# Designing a minibinder against dynein light chain

The target is dynein light chain from Ascaridoidea.

Target sequence: MEQKLRVSLTVSKMTSDMEQDAIACAKIAAVKYQSKSDIAAYVREQFDKRYMPRWHCIVADDFGYSVVPDPMNYICFELGSYGVLLFKSG

Starting binder sequence: MIKPEDVQPIVAIDVNENGEVSVFFIYIFKDGKGPAVISVKLKNMKKKLKEIAKEVSKEVLEEYLKLLKKFVEKYPQLKEIIKELEKIIKS

Predicted starting complex, target first:
């Protein structure tokens, strides 16, 4: 069943299961929370629980970055009008 | 002092409903510490950019400058932040 928020993958370097989890966590957070920082915190916390620390999550209208994530622990996608960057480093 | 080999830099850009731009300078430390985040708006940019400059090397500031310049056409307000950052790098 498709949600009303549109998702557009920019980059996905993780397993299909992890990718689905990232998108689902972001959608759940977007329903629960008003602020981008709360959405980011929720997604990061869920991934720290499920896939072990140390995850980083940024939610913003745009972002520029020069990062080298741990292999197979990286996703960037758009959810509605904003972007979500999620990766493990450290 | 934070050096380029210590961090993976990210800039995040948000625009509020009044059209005001905020830039978040984000440091992802390669050793697993952090992250650190400093938020900059036009009204506080001189103070905030000086605070960032006390913590990171000029080389890291130049990395942030490169990232910001990619967005100037989309977010013209960044021109002022870029100009102030260039002043700090040269000083």
């Amino acid at each position: 069943m498709e949600q009303k928020l549109r998702v557009s993958l920019t980059v996905s370097k993780m397993t299909s299961d992890m990718e689905q989890d990232a998108i689902a966590c972001a959608k759940i957070a977007a329903v629960k929370y008003q602020s981008k920082s709360d959405i980011a915190a929720y997604v990061r916390e869920q991934f720290d629980k499920r896939y072990m620390p140390r995850w980083h999550c940024i939610v913003a209208d745009d972002f520029g970055y020069s990062v080298v994530p741990d292999p197979m622990n990286y996703i960037c996608f758009e959810l509605g009008s904003y972007g979500v960057l999620l990766f493990k480093s450290g | 002092m934070i050096k380029p080999e210590d961090v993976q830099p990210i800039v995040a850009i948000d625009v509020n409903e009044n059209g005001e731009v905020s830039v978040f300078f984000i440091y992802i430390f390669k050793d697993g510490k952090g992250p650190a985040v400093i938020s900059v708006k036009l009204k506080n940019m001189k103070k905030k950019l000086k605070e960032i400059a006390k913590e990171v090397s000029k080389e890291v500031l130049e990395e942030y400058l490169k990232l910001l310049k990619k967005f100037v056409e989309k977010y013209p307000q960044l021109k002022e932040i870029i100009k102030e950052l260039e002043k700090i790098i040269k000083s």

Every structure and effect described here comes from a prediction model's assessment of the interface, and none has been confirmed by experiment.

## The binder's first strand and second helix

We begin with the binder mutant D14T+K74R, and predicted affinity decreases sharply. In the starting design, D14 rests against the target's K36 and A60 and hydrogen-bonds to the backbone of its D61, while the binder's K74 forms a salt bridge with target D62. The mutant cannot be placed on the target with confidence. Arginine keeps its position's charge and threonine does not, which makes D14T the likelier cause, though the pair cannot settle it.

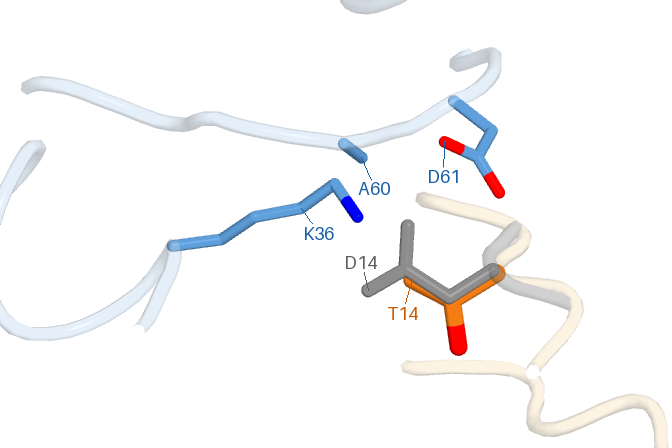
D14T laid onto the earlier design's pose near K36, A60 and D61, with the old side chain gray, the new one orange and target residues blue. Each close-up shows one of several predicted models, with close polar atoms joined by dashes; some don't hold up in repeat predictions, and the text doesn't count them.

P9K+K30P is far inferior by the score. The binder's P9 lies against target S66 and shares a backbone hydrogen bond with it, whereas K30 sits in a loop with no lasting hold on the target. No reliable complex emerges. Removing one proline and adding another could disturb the backbone in either place.

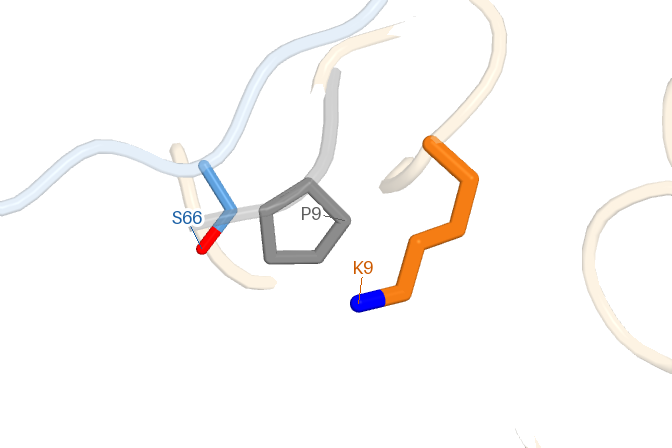
P9K beside the target's S66.

For D14N alone, the predicted effect is strongly negative, and the model finds no convincing binding arrangement. Asparagine has nearly the shape of aspartate but no charge. We can infer that the carboxylate matters, perhaps because the target's positive K36 is close by, even though its negative D61 is also near.

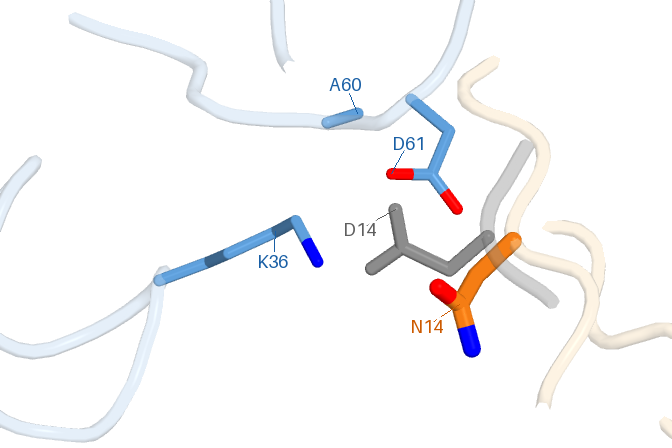
D14N superimposed on the earlier pose, with target K36, A60 and D61.

F71S is predicted to bind far more weakly. From the binder's second helix, F71 covers the target's D62, F63 and G64, and with serine there the placement becomes uncertain. Glycine leaves the target's backbone exposed, and a broad ring can probably shield that surface as a small polar group cannot.

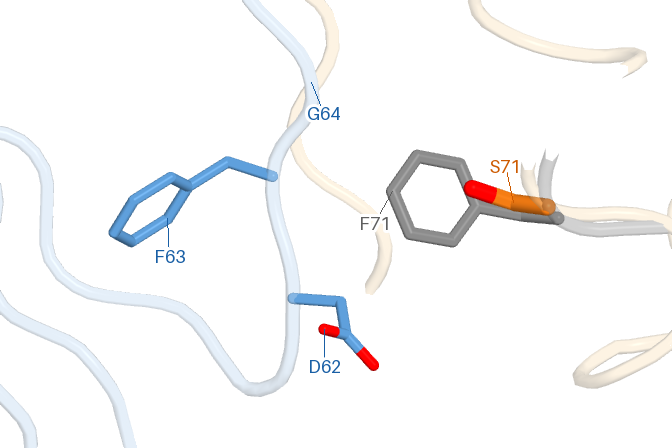
F71S overlaid on the earlier pose, next to target D62, F63 and G64.

With I10Y+G34D, predicted affinity is essentially unchanged. The binder's I10 nestles among target I58, Y65, V67 and F87. Tyrosine keeps Y65, reaches L85 and hydrogen-bonds to the target's Y74. In a binder loop, the new D34 forms a salt bridge with target R54 and a hydrogen bond to S89. Meanwhile, the binder's Q8 loses its hydrogen bonds to target V68 and S89, and P9 its backbone bond to S66. Gains and losses may cancel, and the starting design remains the running best.

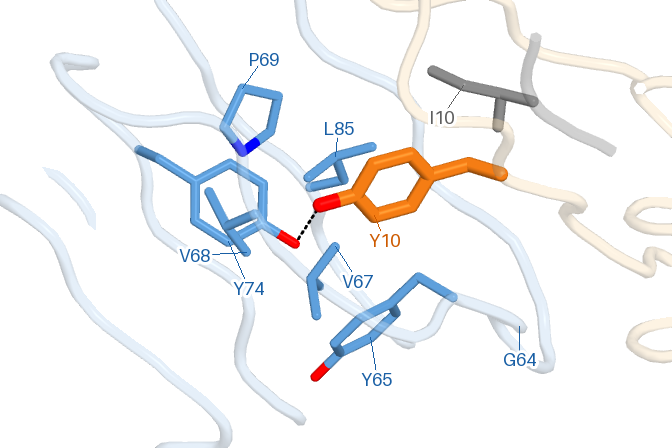
I10Y among target residues including Y65, V67, Y74 and L85.

I13M likewise scores about level with the running best and is not kept. Methionine preserves the backbone hydrogen bonds to target D61 and D62 and adds contact with F63, while the binder's G32 loses its bond to target R54. Another hydrophobic side chain appears acceptable here, without offering an advantage.

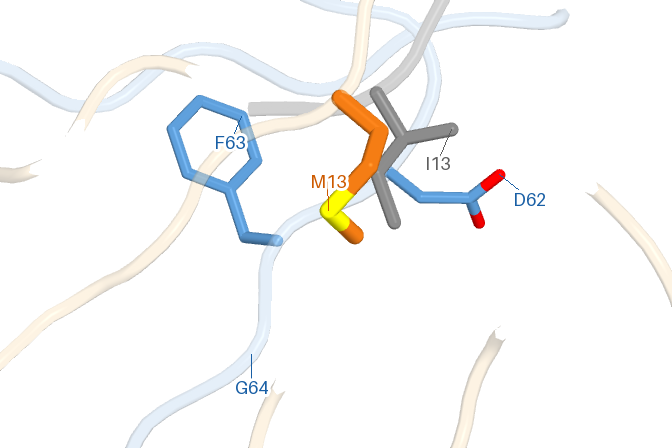
I13M alongside target D62, F63 and G64.

The predicted effect of V11I+D14G is large and negative. The binder's V11 lies against target G64 and pairs with it backbone to backbone, as neighboring strands do in a sheet. The mutant has no dependable pose. Isoleucine is a modest change, whereas glycine removes the carboxylate and loosens the strand, so D14G is the more plausible cause.

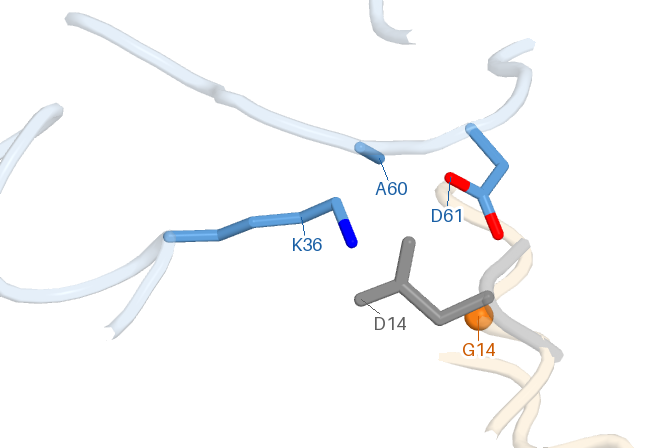
D14G placed on the earlier pose, near target K36, A60 and D61.

P9Q+I13R is predicted to bind much more weakly. Both residues belong to the binder strand that pairs with the target, P9 at S66 and I13 at D61 and D62. Arginine might seem a good partner for those aspartates, yet the model cannot settle on a complex. The lost proline, the long charged side chain or both could be responsible.

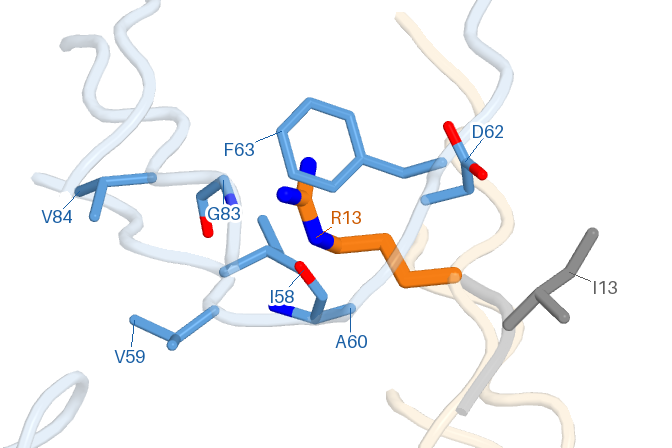
I13R laid onto the earlier pose, with target residues including I58, A60, D62 and F63.

Predicted affinity also decreases steeply for D14S+L67E. Serine removes the charge beside target K36, and glutamate puts a charge where the binder's L67 covers target G64 and Y65. Either could be costly, and without a trustworthy structure we cannot divide the blame.

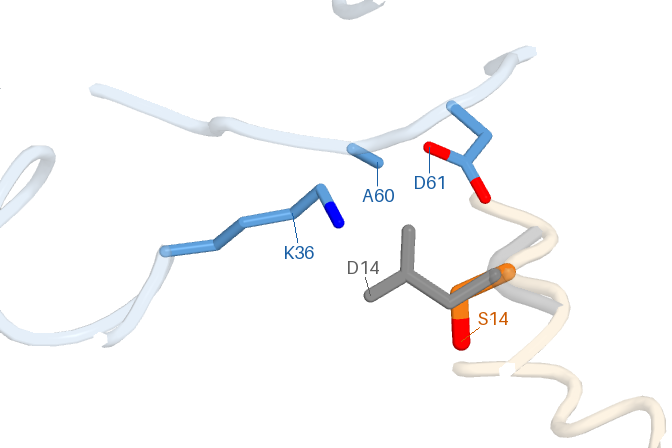
D14S superimposed on the earlier pose, beside target K36, A60 and D61.

D14E+F29L is inferior by the score, by a wide margin, and again its position on the target is unresolved. Glutamate retains the charge but extends it farther, possibly too far to suit target K36 and D61. That suggests length matters along with charge. However, the binder's F29, which makes no regular target contact, could be supporting the fold.

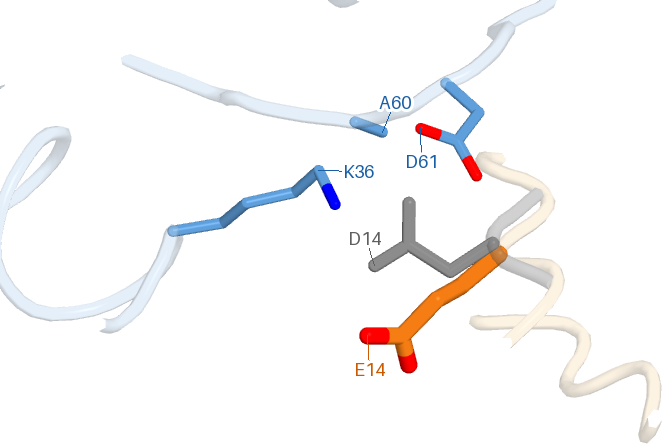
D14E overlaid on the earlier pose, with target K36, A60 and D61.

## Around the target's D62, S66 and V67

For E63I+Y75R, predicted affinity increases greatly, and this mutant becomes the running best. The binder's Y75 leans on target D62 and hydrogen-bonds to it. Arginine replaces that with a salt bridge, and the neighboring binder K74 now nestles against D62 as well. At binder position 63, where glutamate has no persistent target contact, isoleucine only grazes S66. Charge pairing at D62 is the clearest explanation, although E63I may contribute by removing an acid or steadying the helix.

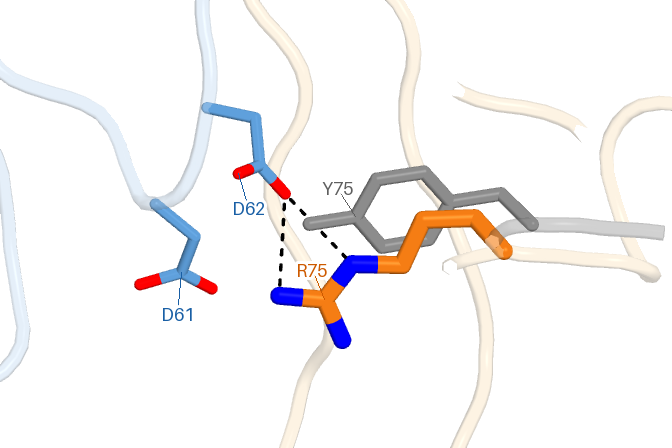
Y75R next to the target's D61 and D62.

Q8M, made on that new background, is superior by the score and is carried forward. The binder's glutamine touches target V67 and V68 and hydrogen-bonds to the V68 backbone and to S89. Methionine gives up those bonds and settles against V67, F87 and S89. On this largely nonpolar patch, a flexible hydrophobic chain seems to be worth more than the polar links it replaces.

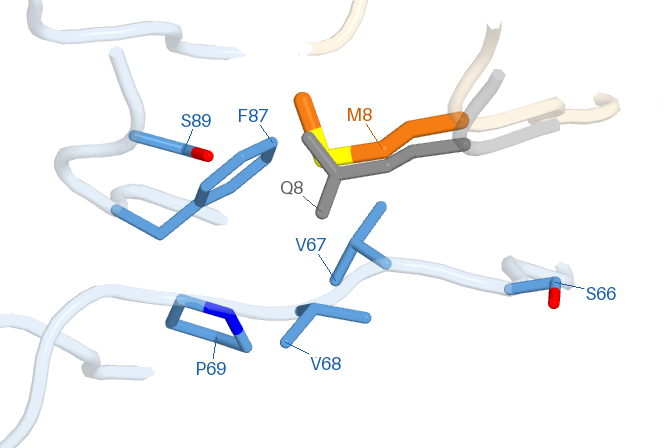
Q8M with target residues including V67, V68, F87 and S89.

F24R+L67M is predicted to bind more tightly, and both substitutions join the running best. On the binder's second strand, F24 has no sustained contact with the target, but arginine reaches the backbone of target V59 and hydrogen-bonds to it. The binder's M67 keeps leucine's contacts with G64 and Y65 and extends to S66, while its I10 loses touch with target F87. Either new contact could account for the gain.

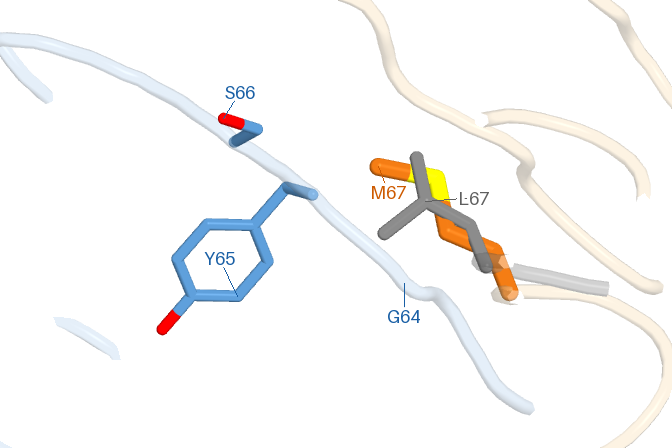
L67M over the target's G64, Y65 and S66.

I13D has a strongly negative predicted effect. The backbone bonds to target D61 and D62 survive, and the aspartate even adds a hydrogen bond to the D62 backbone. But it sets a negative charge beside D62, and the binder's R75 loses its salt bridge there while K74 loses its close packing. Repulsion probably outweighs the extra bond. Together with the isoleucine and methionine results, this points to an uncharged, hydrophobic residue at position 13.

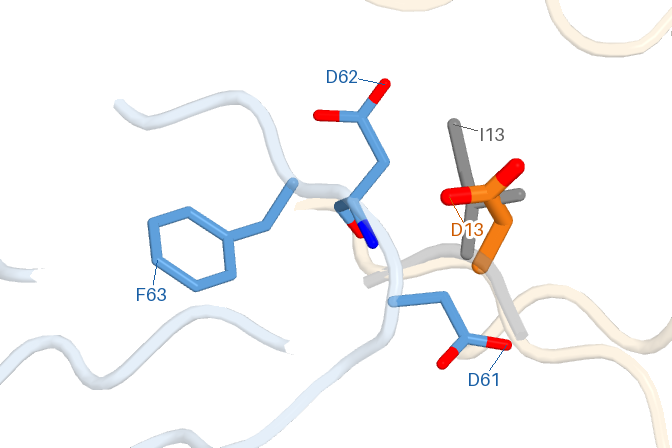
I13D beside the target's D61, D62 and F63.

## The hydrophobic patch and its borders

With I10F+K74A, predicted affinity decreases substantially. Phenylalanine keeps target I58 and Y65 and trades V67 for L85 and F87. Nearby, the binder's M8 loses a contact it makes with target V68 in the running best, and P9 loses its backbone bond to S66. Alanine at binder position 74 gives up the salt bridge to D62 entirely. Since the earlier mutant with tyrosine at position 10 held level, the lost lysine may matter more than the ring, but neither is tested alone.

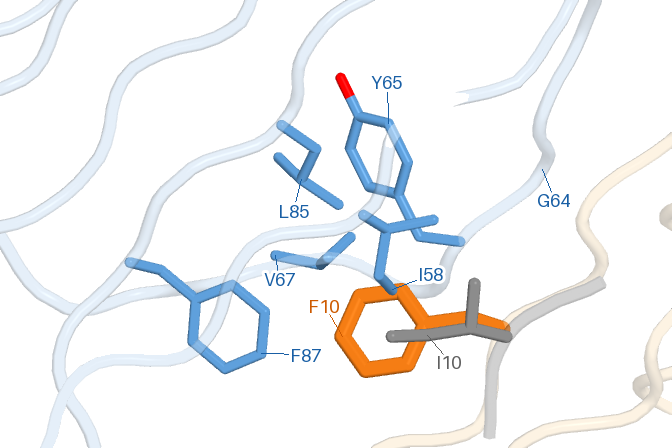
I10F among target residues including I58, Y65, V67, L85 and F87.

M8Y+V11F is far inferior by the score. Tyrosine leaves methionine's place against target V67, V68, F87 and S89 and meets P69 instead. Phenylalanine keeps valine's backbone bond and contact with target G64. Between them, the binder's P9 comes away from S66 and I10 from V67, although I10 and I28 pick up F87. The bulky rings seem to pry this end of the strand loose, with their separate shares unknown.

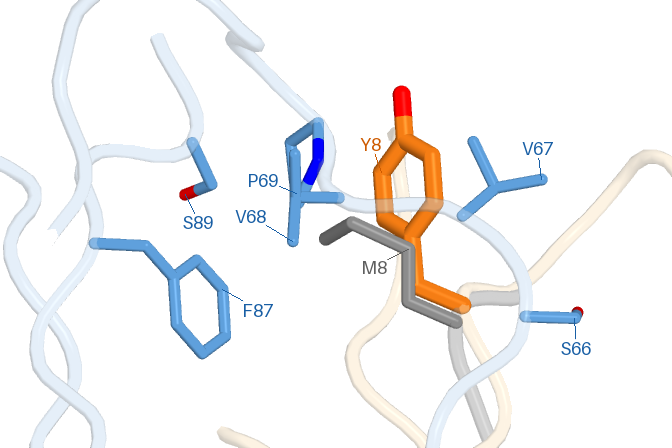
M8Y with target residues including V67, V68, P69, F87 and S89.

A12M+M67V is predicted to bind far more weakly. The binder's A12 only brushes target I58, A60, D62 and F63, and methionine makes fuller contact with I58 and A60. However, valine at binder position 67 reaches only G64, giving up Y65 and S66, and the binder's V11 no longer lies against G64. Crowding beneath the strand, reduced cover from the helix or both could explain the result.

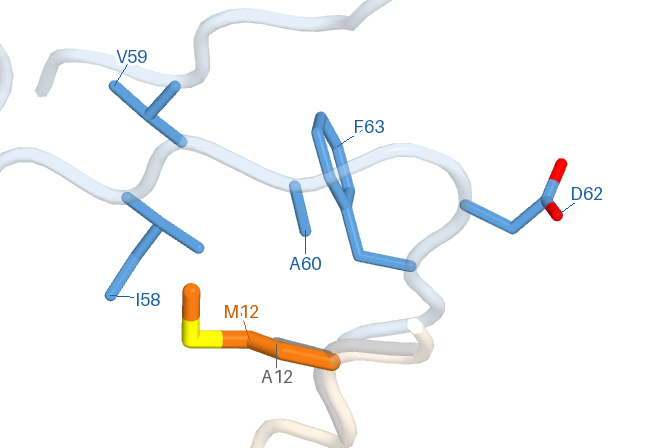
A12M near target I58, V59, A60, D62 and F63.

The predicted effect of I10L is negative, though more moderate. Leucine still meets target Y65 and V67 but no longer I58. The two side chains are the same size, so shape is the likely issue: isoleucine branches next to the backbone, which suits a strand and apparently fits this hollow better.

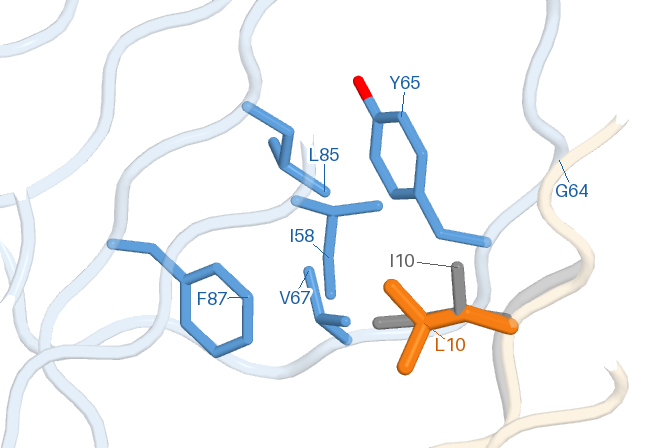
I10L with target residues including I58, Y65 and V67.

For I28T+R75F, predicted affinity decreases markedly. Threonine still touches target H56, as isoleucine does. Phenylalanine rests on target D62 but cannot form arginine's salt bridge. The binder shifts, its I13 and K74 lose their snug contact with D62, and its M67 leaves S66. This is consistent with a need for positive charge at position 75, although I28T may share responsibility.

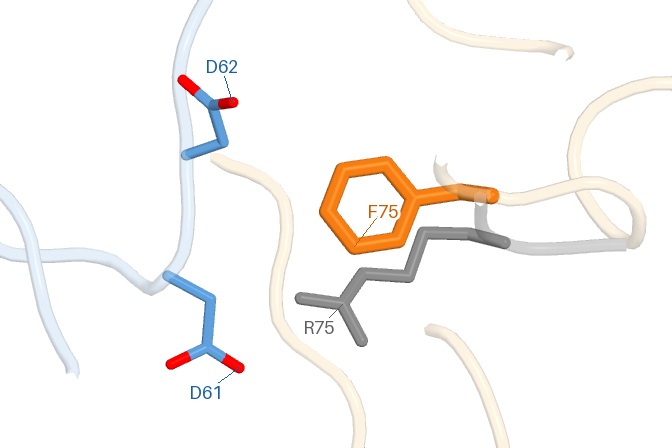
R75F next to the target's D61 and D62.

## What the target asks of a binder

The best design overall carries Q8M+F24R+E63I+L67M+Y75R. It is far superior to the start by the score, and its interface is predicted with confidence.

Final binder sequence: MIKPEDVMPIVAIDVNENGEVSVRFIYIFKDGKGPAVISVKLKNMKKKLKEIAKEVSKEVLEIYLKMLKKFVEKRPQLKEIIKELEKIIKS

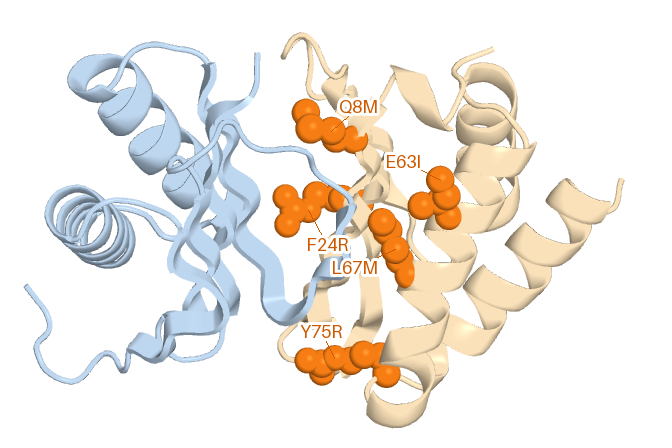
The whole final complex, with the target pale blue, the binder pale orange and the side chains that differ from the start as orange spheres.

The predictions favor a binder strand that pairs with the target from D61 to S66, using the backbone of binder positions 9, 11 and 13. Along that strand, they favor flexible methionine at 8 against target V67 and F87, isoleucine at 10 against I58, Y65 and V67, and isoleucine or methionine at 13. Position 14 appears to need aspartate, which in the final model forms a salt bridge with target K36. Every mutant that replaces it fares far worse, though only asparagine is tested alone.

From the binder's second helix, the predictions favor hydrophobic cover over target D62 to S66, with phenylalanine at 71 and a long nonpolar chain at 67. They also favor positive charges at 74 and 75 facing D62. On the second strand, the binder's R24 reaches the backbone of target V59, while I26 and I28 meet I58 and H56. The support for positions 24, 67, 74 and 75 comes from paired substitutions.

The clearest things to avoid are an acid at binder position 13, loss of the charge at 14, a small polar residue at 71 and, less severely, leucine at 10. Replacing P9 or adding bulk at 8, 11 or 12 also looks risky, on evidence from pairs alone. Across these predictions, an extra contact is rarely worth disturbing the paired strand or the charges around the target's D62.